User: The target is general transcription and DNA repair factor IIH subunit TFB5, from Dothideomycetes.

Target sequence: MVKAIKGVLVKCDASIKSMLVQIDSQNNNDFIIEEMDEEHLLVKETKINELKSRLNSLMKSKLKEPESSDSE

Starting antibody Fv, numbered sequentially along each chain: VH: EVQLVQSGAEVKKPGASVKVSCKASGYTFTDYDTHWVRQAPGQGLEWIGYIDAEEGEITYARKFQGRVTMTADTSTSTVYMELSSLRSEDTAVYYCARRDTDENTDLEYWGQGTLVTVSS VL: DVQVTQSPSSLSASVGDRVTITCRSSQSDGLIIFDTITSWYLHKPGKAPQLLIYENPKRASGVPDRFSGSGSGTDFTLTISSLQPEDFATYYCQQYLARHQTFGQGTKVEIK

In silico complex, binder last:
Amino acid sequence: MVKAIKGVLVKCDASIKSMLVQIDSQNNNDFIIEEMDEEHLLVKETKINELKSRLNSLMKSKLKEPESSDSE
Amino acid sequence: EVQLVQSGAEVKKPGASVKVSCKASGYTFTDYDTHWVRQAPGQGLEWIGYIDAEEGEITYARKFQGRVTMTADTSTSTVYMELSSLRSEDTAVYYCARRDTDENTDLEYWGQGTLVTVSS
Amino acid sequence: DVQVTQSPSSLSASVGDRVTITCRSSQSDGLIIFDTITSWYLHKPGKAPQLLIYENPKRASGVPDRFSGSGSGTDFTLTISSLQPEDFATYYCQQYLARHQTFGQGTKVEIK
């Protein structure tokens, strides 16, 4: 049984969208409500921060950490 | 008819805590979120957080995380906001406000404001 | 958290003028843009804020039609089509995302 869950529209380029879909599939599809089009997703409101955190971790594991974000 | 009546002005020293109350009337208290917003002298409005009295859902703005506590007493239809470790920059007028989640209106009803002054 | 910037910070105008205030959110990541829900408030000294626009561009009950909201995504605009003496106030946009609300820094409208 699926009930309506409050979502937030997310815009990102296709490569980022692909990473988000990968994260979702690895987490029992618990983040994404609907893939809207090539650059848009509907994400559960309560899962936005966790999804961002997992994207950052995935990006970090594939690339060097950006220096400018850590200079606080 | 909808009213949010706040507790009176407070004067506090740095390092103390303050607890402001917001008594609701004229609506079903548990059907709405109660928000807290402040305005320091010469500054803009600043959102502090909200509490859902029925489900106990609470969200605090990151700036206040760890210093603010919101509670609700459904038997008296009252929301409380407590701010700890007060500093002079916490001097402000503190407002409670109601969001109507059923009609999807934003903060339409506001309390009268509570001046909190933090001075040594 | 989302940062919200209003422009201008203040302005002076005459009764009857058209006034435009902009509200722009910046999101920390840049890679992901979340759609936000935007509201506008009017605030006069000694009074509680008054809701003008909610879920941009919807006008709140009792708000004159000279107030209108426009924009989408991260850029929003409040327009006052013909400024009245009672419109002297500070205006705030507020954006909602993921259960967090953020006010802009405010725009003070002074009537000449």
């Amino acid at each position: 049984m699926v009930k309506a869950i409050k979502g937030v529209l997310v815009k990102c380029d296709a490569s980022i969208k692909s990473m988000l879909v990968q994260i979702d599939s690895q987490n029992n599809n618990d983040f994404i409500i609907e893939e809207m089009d090539e650059e848009h997703l509907l994400v559960k409101e309560t899962k936005i921060n966790e999804l961002k955190s997992r994207l950052n971790s995935l990006m970090k594991s594939k690339l060097k950490e950006p220096e400018s974000s850590d200079s606080e | 008819e909808v009213q949010l009546v706040q507790s009176g002005a407070e004067v506090k020293k740095p390092g103390a805590s303050v607890k402001v109350s917001c008594k609701a009337s004229g609506y079903t208290f548990t059907d709405y979120d109660t928000h807290w917003v402040r305005q320091a002298p010469g500054q803009g409005l600043e959102w502090i957080g909200y509490i859902d009295a029925e489900e106990g859902e609470i969200t605090y703005a990151r700036k206040f995380q760890g210093r603010v506590t919101m509670t609700a007493d459904t038997s008296t239809s009252t929301v409380y906001m407590e701010l700890s470790s007060l500093r002079s920059e916490d001097t402000a007028v503190y407002y409670c406000a109601r969001r109507d989640t059923d009609e999807n209106t934003d903060l339409e009803y506001w309390g009268q404001g509570t001046l909190v002054t933090v001075s040594s | 958290d989302v940062q919200v910037t209003q422009s201008p910070s203040s302005l002076s105008a005459s009764v009857g003028d058209r006034v435009t205030i902009t509200c722009r959110s910046s999101q920390s990541d840049g890679l992901i843009i979340f759609d936000t829900i935007t509201s506008w408030y009017l605030h006069k000294p000694g009074k509680a804020p008054q809701l003008l626009i909610y879920e941009n561009p919807k006008r709140a009950s009792g708000v004159p039609d000279r107030f209108s909201g426009s924009g989408s995504g991260t850029d929003f605009t409040l327009t006052i089509s013909s400024l009245q003496p009672e419109d002297f106030a500070t205006y705030y946009c507020q954006q909602y995302l993921a259960r967090h609300q953020t006010f802009g820094q405010g725009t003070k409208v002074e009537i000449k």

Reply: Every structure and outcome here comes from computer predictions, not from measurement.

User: True or false: light L31->F, Y96->Q and R99->A together would favor binding.

Reply: False; they are predicted to disfavor it. These substitutions add an aromatic ring to CDR-L1 and take a ring and a positive charge from CDR-L3. Neither the start nor the mutant is placed reliably on the target, so contacts cannot explain the decline. The start remains the working design.

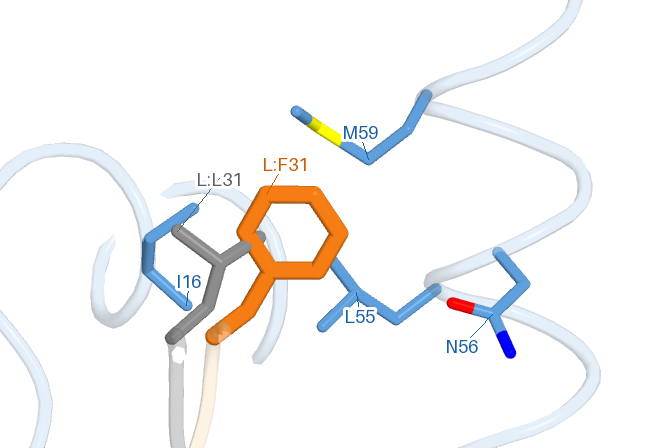
Light L31->F is shown with the old side chain gray, the new one orange, and target I16, L55, N56 and M59 blue. Each close-up shows one of several predicted models, with close polar atoms joined by dashes; the text goes by what most predictions agree on, which may be fewer bonds.

User: Is binding preserved with light L31->F, Y96->F and L97->K?

Reply: No, predicted binding is reduced. Alongside the same phenylalanine in CDR-L1, CDR-L3 loses a hydroxyl and trades a hydrophobic side chain for a charged one. There is still no dependable pose to interpret, and the mutant is dropped.

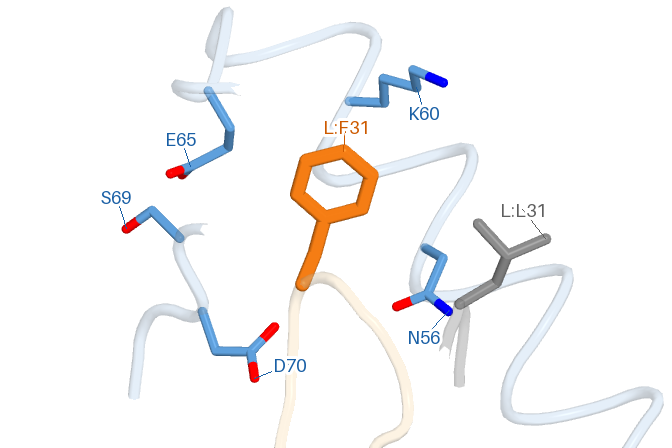
Light L31->F appears with target N56, K60, E65, S69 and D70, the old binder overlaid on the new pose.

User: Do light D29->V, I32->V and A98->R undermine the working design?

Reply: Yes, they lower its expected binding. CDR-L1 gives up an acid and shortens a branched side chain, while CDR-L3 gains a long basic one. The docking stays too uncertain to suggest a cause, so the start is kept.

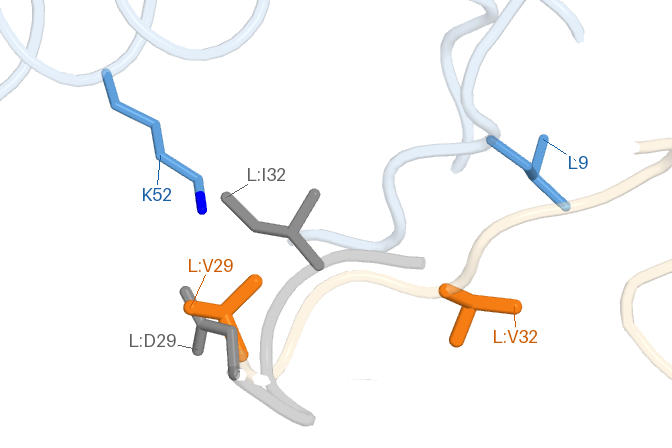
Light I32->V and D29->V appear with target L9 and K52, the old binder overlaid on the new pose.

User: What is the predicted consequence of light I33->T, F34->L and D35->L?

Reply: Improvement. The antibody now takes a well-defined position. Light T33 and L35 form backbone-to-backbone hydrogen bonds with target K11 and L9, respectively. Light L35 also rests against that L9, and light L34 against target V8 and I48.

CDR-L1 seems to pair with the edge of a target strand, with the leucines covering the hydrophobic surface alongside. No single substitution can take the credit, and all three enter the working design.

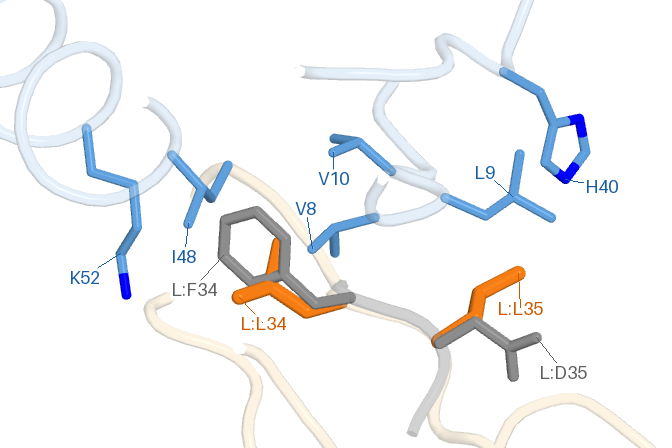
Light F34->L and D35->L are shown with target V8, L9, V10, H40, I48 and K52.

User: Is light L35->N an improvement on that?

Reply: No, it is a predicted step backward. Asparagine keeps both the backbone hydrogen bond and the contact with target L9. Its polar amide is probably a poorer partner for that hydrophobic side chain, so leucine stays.

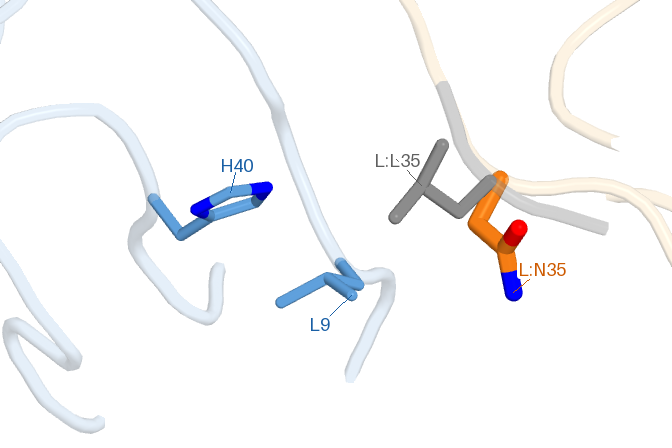
Light L35->N is shown beside target L9 and H40.

User: True or false: heavy D100->L and T101->A with light Y96->K would favor binding.

Reply: False; modelled binding is about the same. In CDR-H3, position 100 has no lasting contact either way, and alanine loses the faint touch of heavy T101 on target V2. Lysine gives up light Y96's packing against target I5 and its hydrogen bond to target E45. The pose also shifts, so those contacts may be either dispensable or compensated. The working design is unchanged.

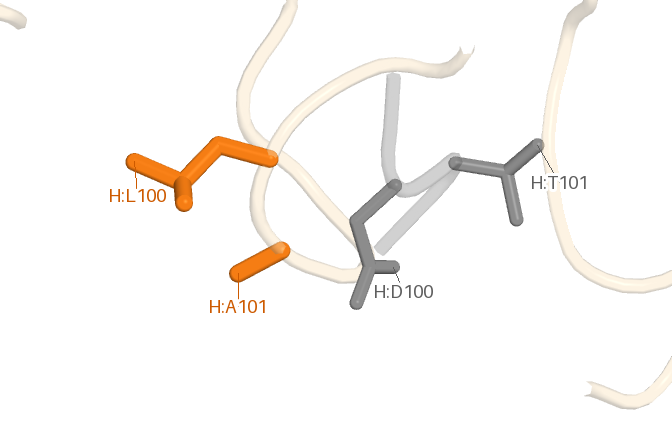
Heavy T101->A and D100->L appear with the old binder overlaid on the new pose and no target residue near enough to draw.

User: Is binding preserved in the light I32->N mutant?

Reply: No, it is predicted to fall sharply. Light I32 nestles against target V10, C12 and K52, between the strand and a helix. With asparagine, the antibody no longer docks convincingly. This spot appears to need a nonpolar side chain, and isoleucine is retained.

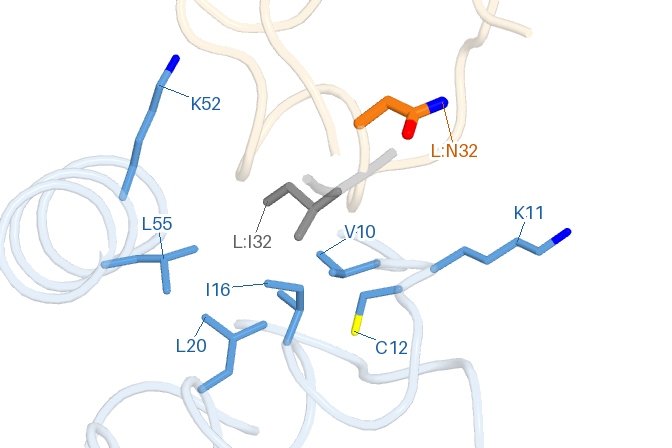
Light I32->N is shown among target V10, K11, C12, I16, L20, K52 and L55.

User: Do light E55->L, Y96->E and L97->M undermine what the working design does well?

Reply: Yes, severely, according to the prediction. Light E55 in CDR-L2 has no regular partner, but light Y96 meets target I5 and E45, and light L97 lies against target V8. The mutant has no reliable pose and is discarded. A glutamate near target E45 could be repelled, though that substitution is not tested alone.

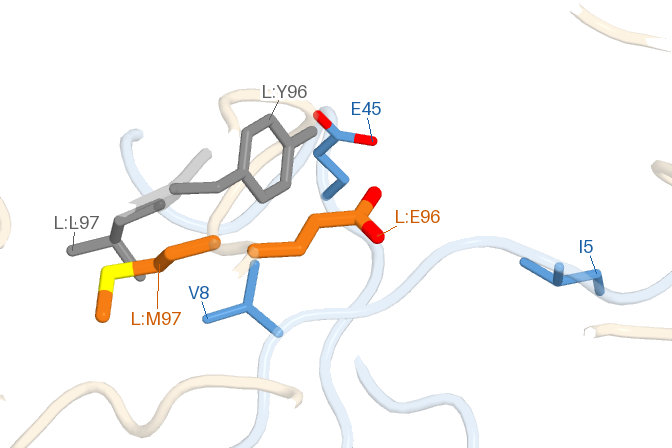
Light Y96->E and L97->M are shown with target I5, V8 and E45.

User: Give me a verdict on the computed effect of light A98->L.

Reply: Improvement. This CDR-L3 alanine only grazes target V8 and E45, whereas leucine packs against both and reaches target I48. The larger hydrophobic side chain plausibly fills spare room beside the patch that light L34 covers. Light L31 also gains contact with target I16. Light L98 is carried forward.

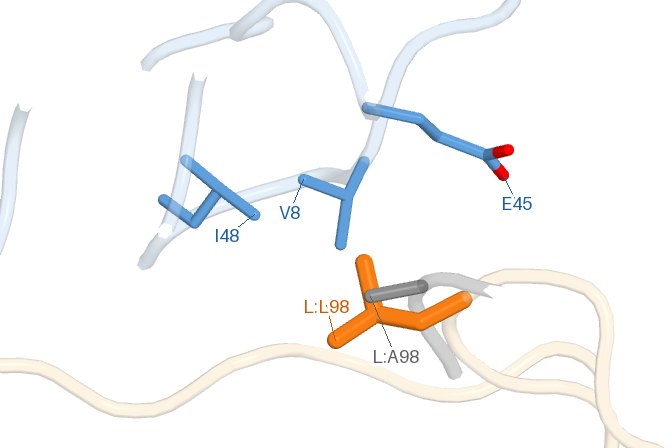
Light A98->L is shown with target V8, E45 and I48.

User: Is heavy D33->N an improvement over the working design?

Reply: No, it is a large step backward in predicted binding. Heavy D33 in CDR-H1 makes no consistent contact with the target, yet replacing its acid with an amide leaves the pose uncertain. The contacts do not explain this. Aspartate stays.

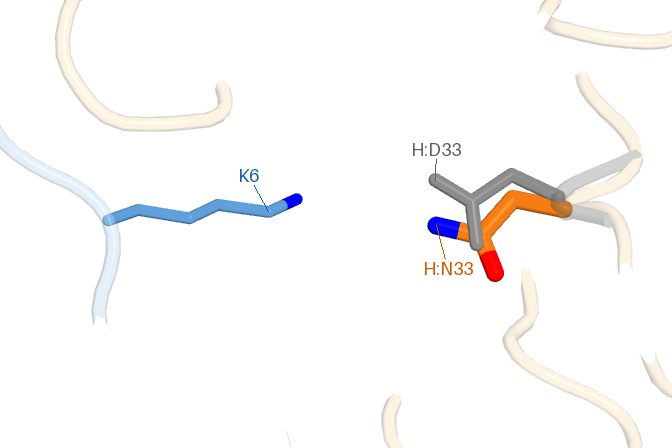
Heavy D33->N appears with target K6, the mutant overlaid on the earlier pose.

User: True or false: heavy E55->W with light I32->Y and L98->H would favor binding.

Reply: False; they are expected to disfavor it strongly. Heavy E55 in CDR-H2 has no stable contact, but light I32 sits against target V10, C12 and K52, and light L98 against target V8, E45 and I48. No trustworthy pose survives. Tyrosine may be too bulky or histidine too polar, but their effects cannot be separated, and nothing is kept.

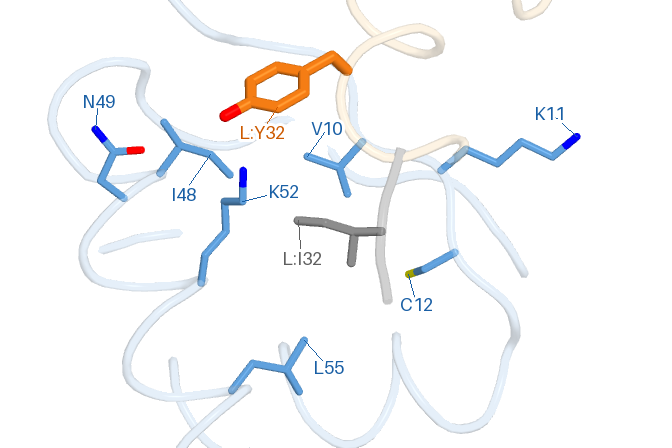
Light I32->Y appears with target V10, C12, I48, K52 and their neighbors, the mutant overlaid on the earlier pose.

User: Is binding preserved with heavy D33->R and E57->D plus light L34->A?

Reply: No, computed binding is greatly reduced. Neither heavy residue steadily engages the target beforehand, while light L34 covers target V8 and I48, which alanine is probably too short to do. Still, heavy position 33 is sensitive by itself, so the cause is ambiguous. The mutant lacks a clear pose and is set aside.

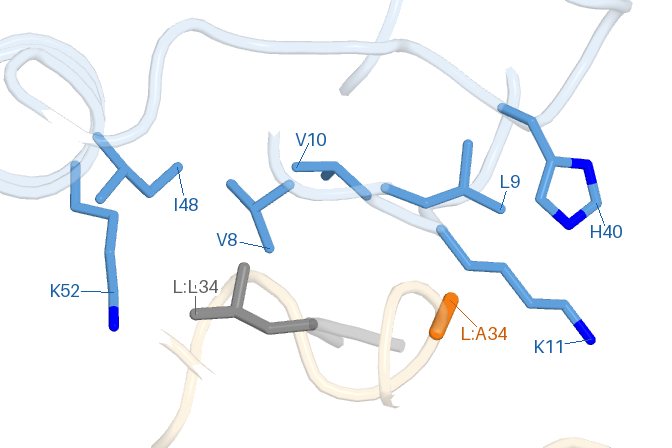
Light L34->A appears with target V8, V10, I48 and their neighbors, the mutant overlaid on the earlier pose.

User: Do heavy E55->D and R99->T with light L31->Y undermine the working design?

Reply: No, the mutant is predicted to keep pace. Neither heavy position holds a contact before or after. Light L31 already lies against target I16, L55 and M59, and tyrosine meets the same residues. This helical surface seems to accept a ring, but without a gain the working design stands.

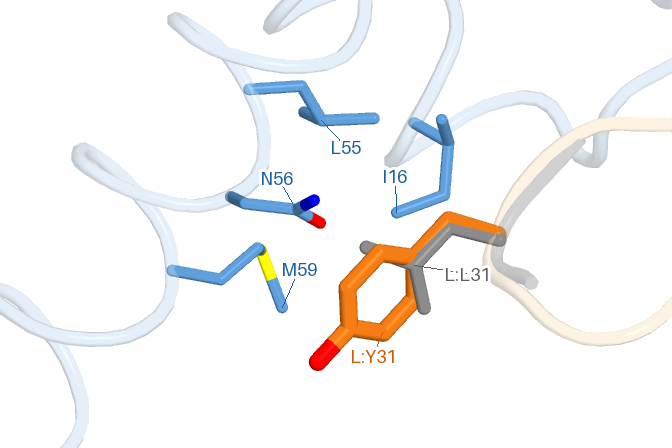
Light L31->Y is shown with target I16, L55, N56 and M59.

User: What is predicted for heavy E108->D with light G30->P and R99->S?

Reply: Improvement. Light R99's salt bridge to target E45 becomes a hydrogen bond from serine, and light L31 loses touch with target M59. Heavy position 108 and light position 30 have no persistent contacts in either form, so contacts alone do not account for the gain. Proline might stiffen CDR-L1, or the compact serine might fit more easily. All three join the working design.

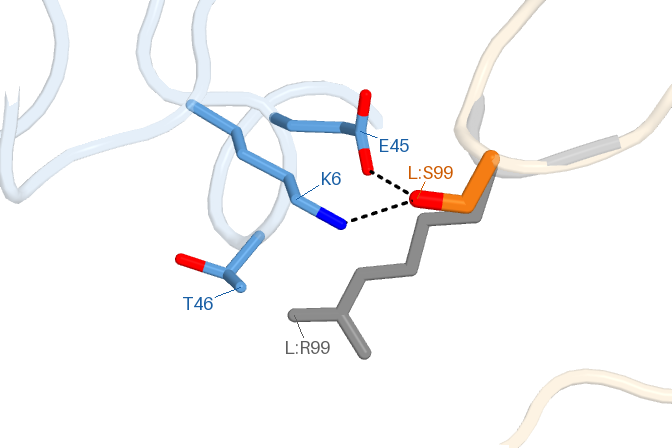
Light R99->S is shown with target K6, E45 and T46.

User: Are heavy D33->Y, D102->E and E103->S an improvement?

Reply: No, modelled binding is on par. Tyrosine brushes target K3 and K6, where aspartate has no firm contact, and the two CDR-H3 positions remain unengaged. Heavy position 33 therefore does not seem to require an acid in this setting. The substitutions are not adopted.

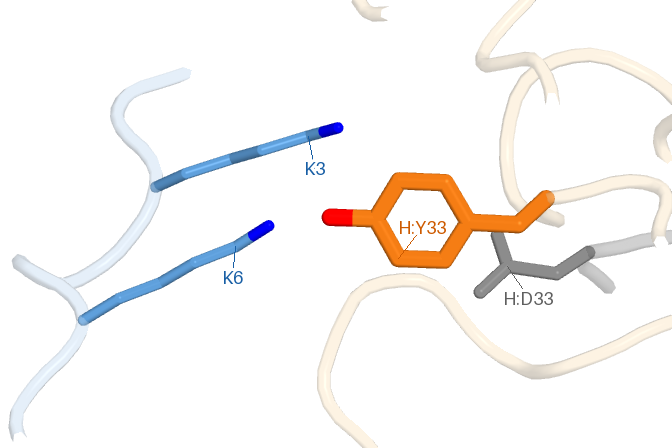
Heavy D33->Y is shown with target K3 and K6.

User: True or false: heavy E55->D with light L31->Y and T36->P would favor binding.

Reply: True, in the prediction. Light L31 at this stage packs only against target L55, while tyrosine spans target I16, L55, N56 and M59. Heavy D55 newly skims target K3, and heavy D52 and E57 gain salt bridges to that lysine. Light P36, like the threonine it replaces, has no steady partner.

The ring may restore coverage of the helices while proline shapes the loop. However, the same tyrosine and aspartate bring no gain in the earlier combination, so the credit belongs to the set, which is carried forward.

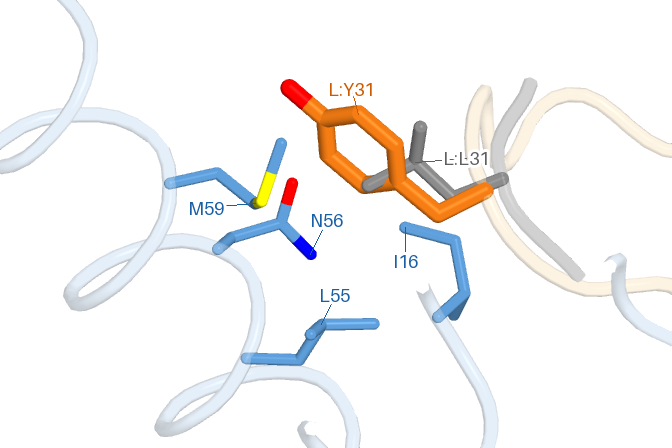
Light L31->Y is shown against target I16, L55, N56 and M59.

User: Is binding preserved with light L35->D?

Reply: No, expected binding drops steeply. Aspartate keeps the backbone hydrogen bond and packing with target L9 but loses leucine's contact with target K11. Farther away, heavy Y50 loses its hydrogen bond to target K6, and heavy E57 its salt bridges to target K3 and K6. As with asparagine, a short polar group probably suits this surface poorly, even with a lysine nearby. Leucine stays.

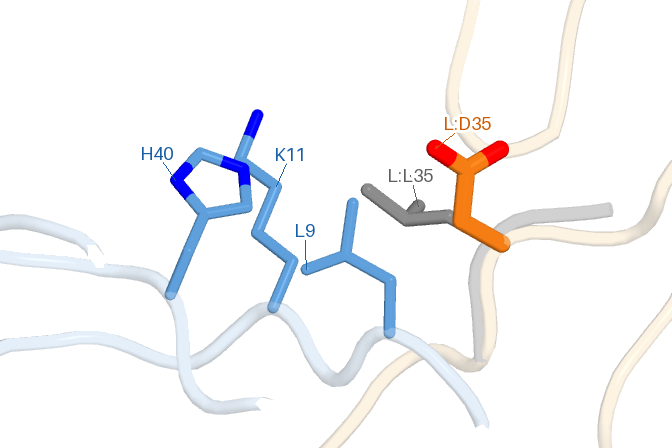
Light L35->D is shown with target L9, K11 and H40.

User: Which design comes out best overall?

Reply: It is the working design with heavy E55->D and E108->D and light G30->P, L31->Y, I33->T, F34->L, D35->L, T36->P, A98->L and R99->S. Its interface is confidently modelled, and its predicted binding is far better than the start's.

Final sequence: VH: EVQLVQSGAEVKKPGASVKVSCKASGYTFTDYDTHWVRQAPGQGLEWIGYIDAEDGEITYARKFQGRVTMTADTSTSTVYMELSSLRSEDTAVYYCARRDTDENTDLDYWGQGTLVTVSS VL: DVQVTQSPSSLSASVGDRVTITCRSSQSDPYITLLPITSWYLHKPGKAPQLLIYENPKRASGVPDRFSGSGSGTDFTLTISSLQPEDFATYYCQQYLLSHQTFGQGTKVEIK

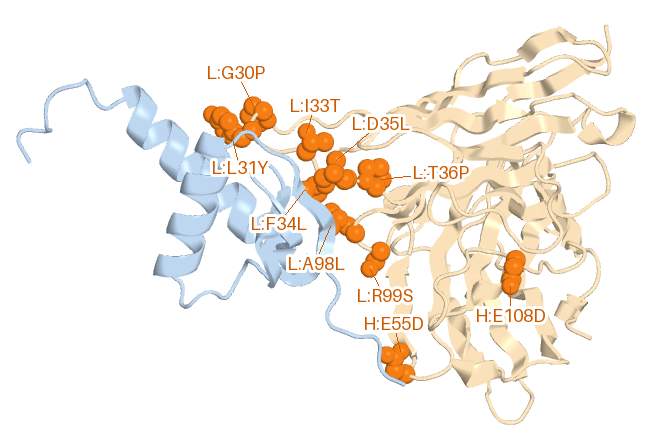
The whole final complex shows the target in pale blue and the binder in pale orange, with side chains that differ from the start as orange spheres.

User: What does this target want from a binder?

Reply: The predictions favor a CDR-L1 that pairs with the target strand, the backbones of light T33 and L35 bonding to target K11 and L9. Around that pairing they favor aliphatic side chains: light I32 on target V10, C12 and K52, light L34 on target V8 and I48, light L35 on target L9 and K11, and light L98 on target V8 and E45. Leucine or tyrosine at light position 31 covers the helical surface around target L55, with tyrosine in the best design.

At the rim, the favored design is polar. Acidic heavy D52 and E57 pair with target K3, heavy E57 and Y50 hold target K6, and the small light S99 hydrogen-bonds to target K6 and E45.

The predictions disfavor asparagine at light position 32, asparagine or aspartate at light 35 and, for unclear reasons, asparagine at heavy 33. Shrinking light L34, enlarging light I32 or placing an acid at light 96 also looks risky, though that evidence comes only from combined substitutions.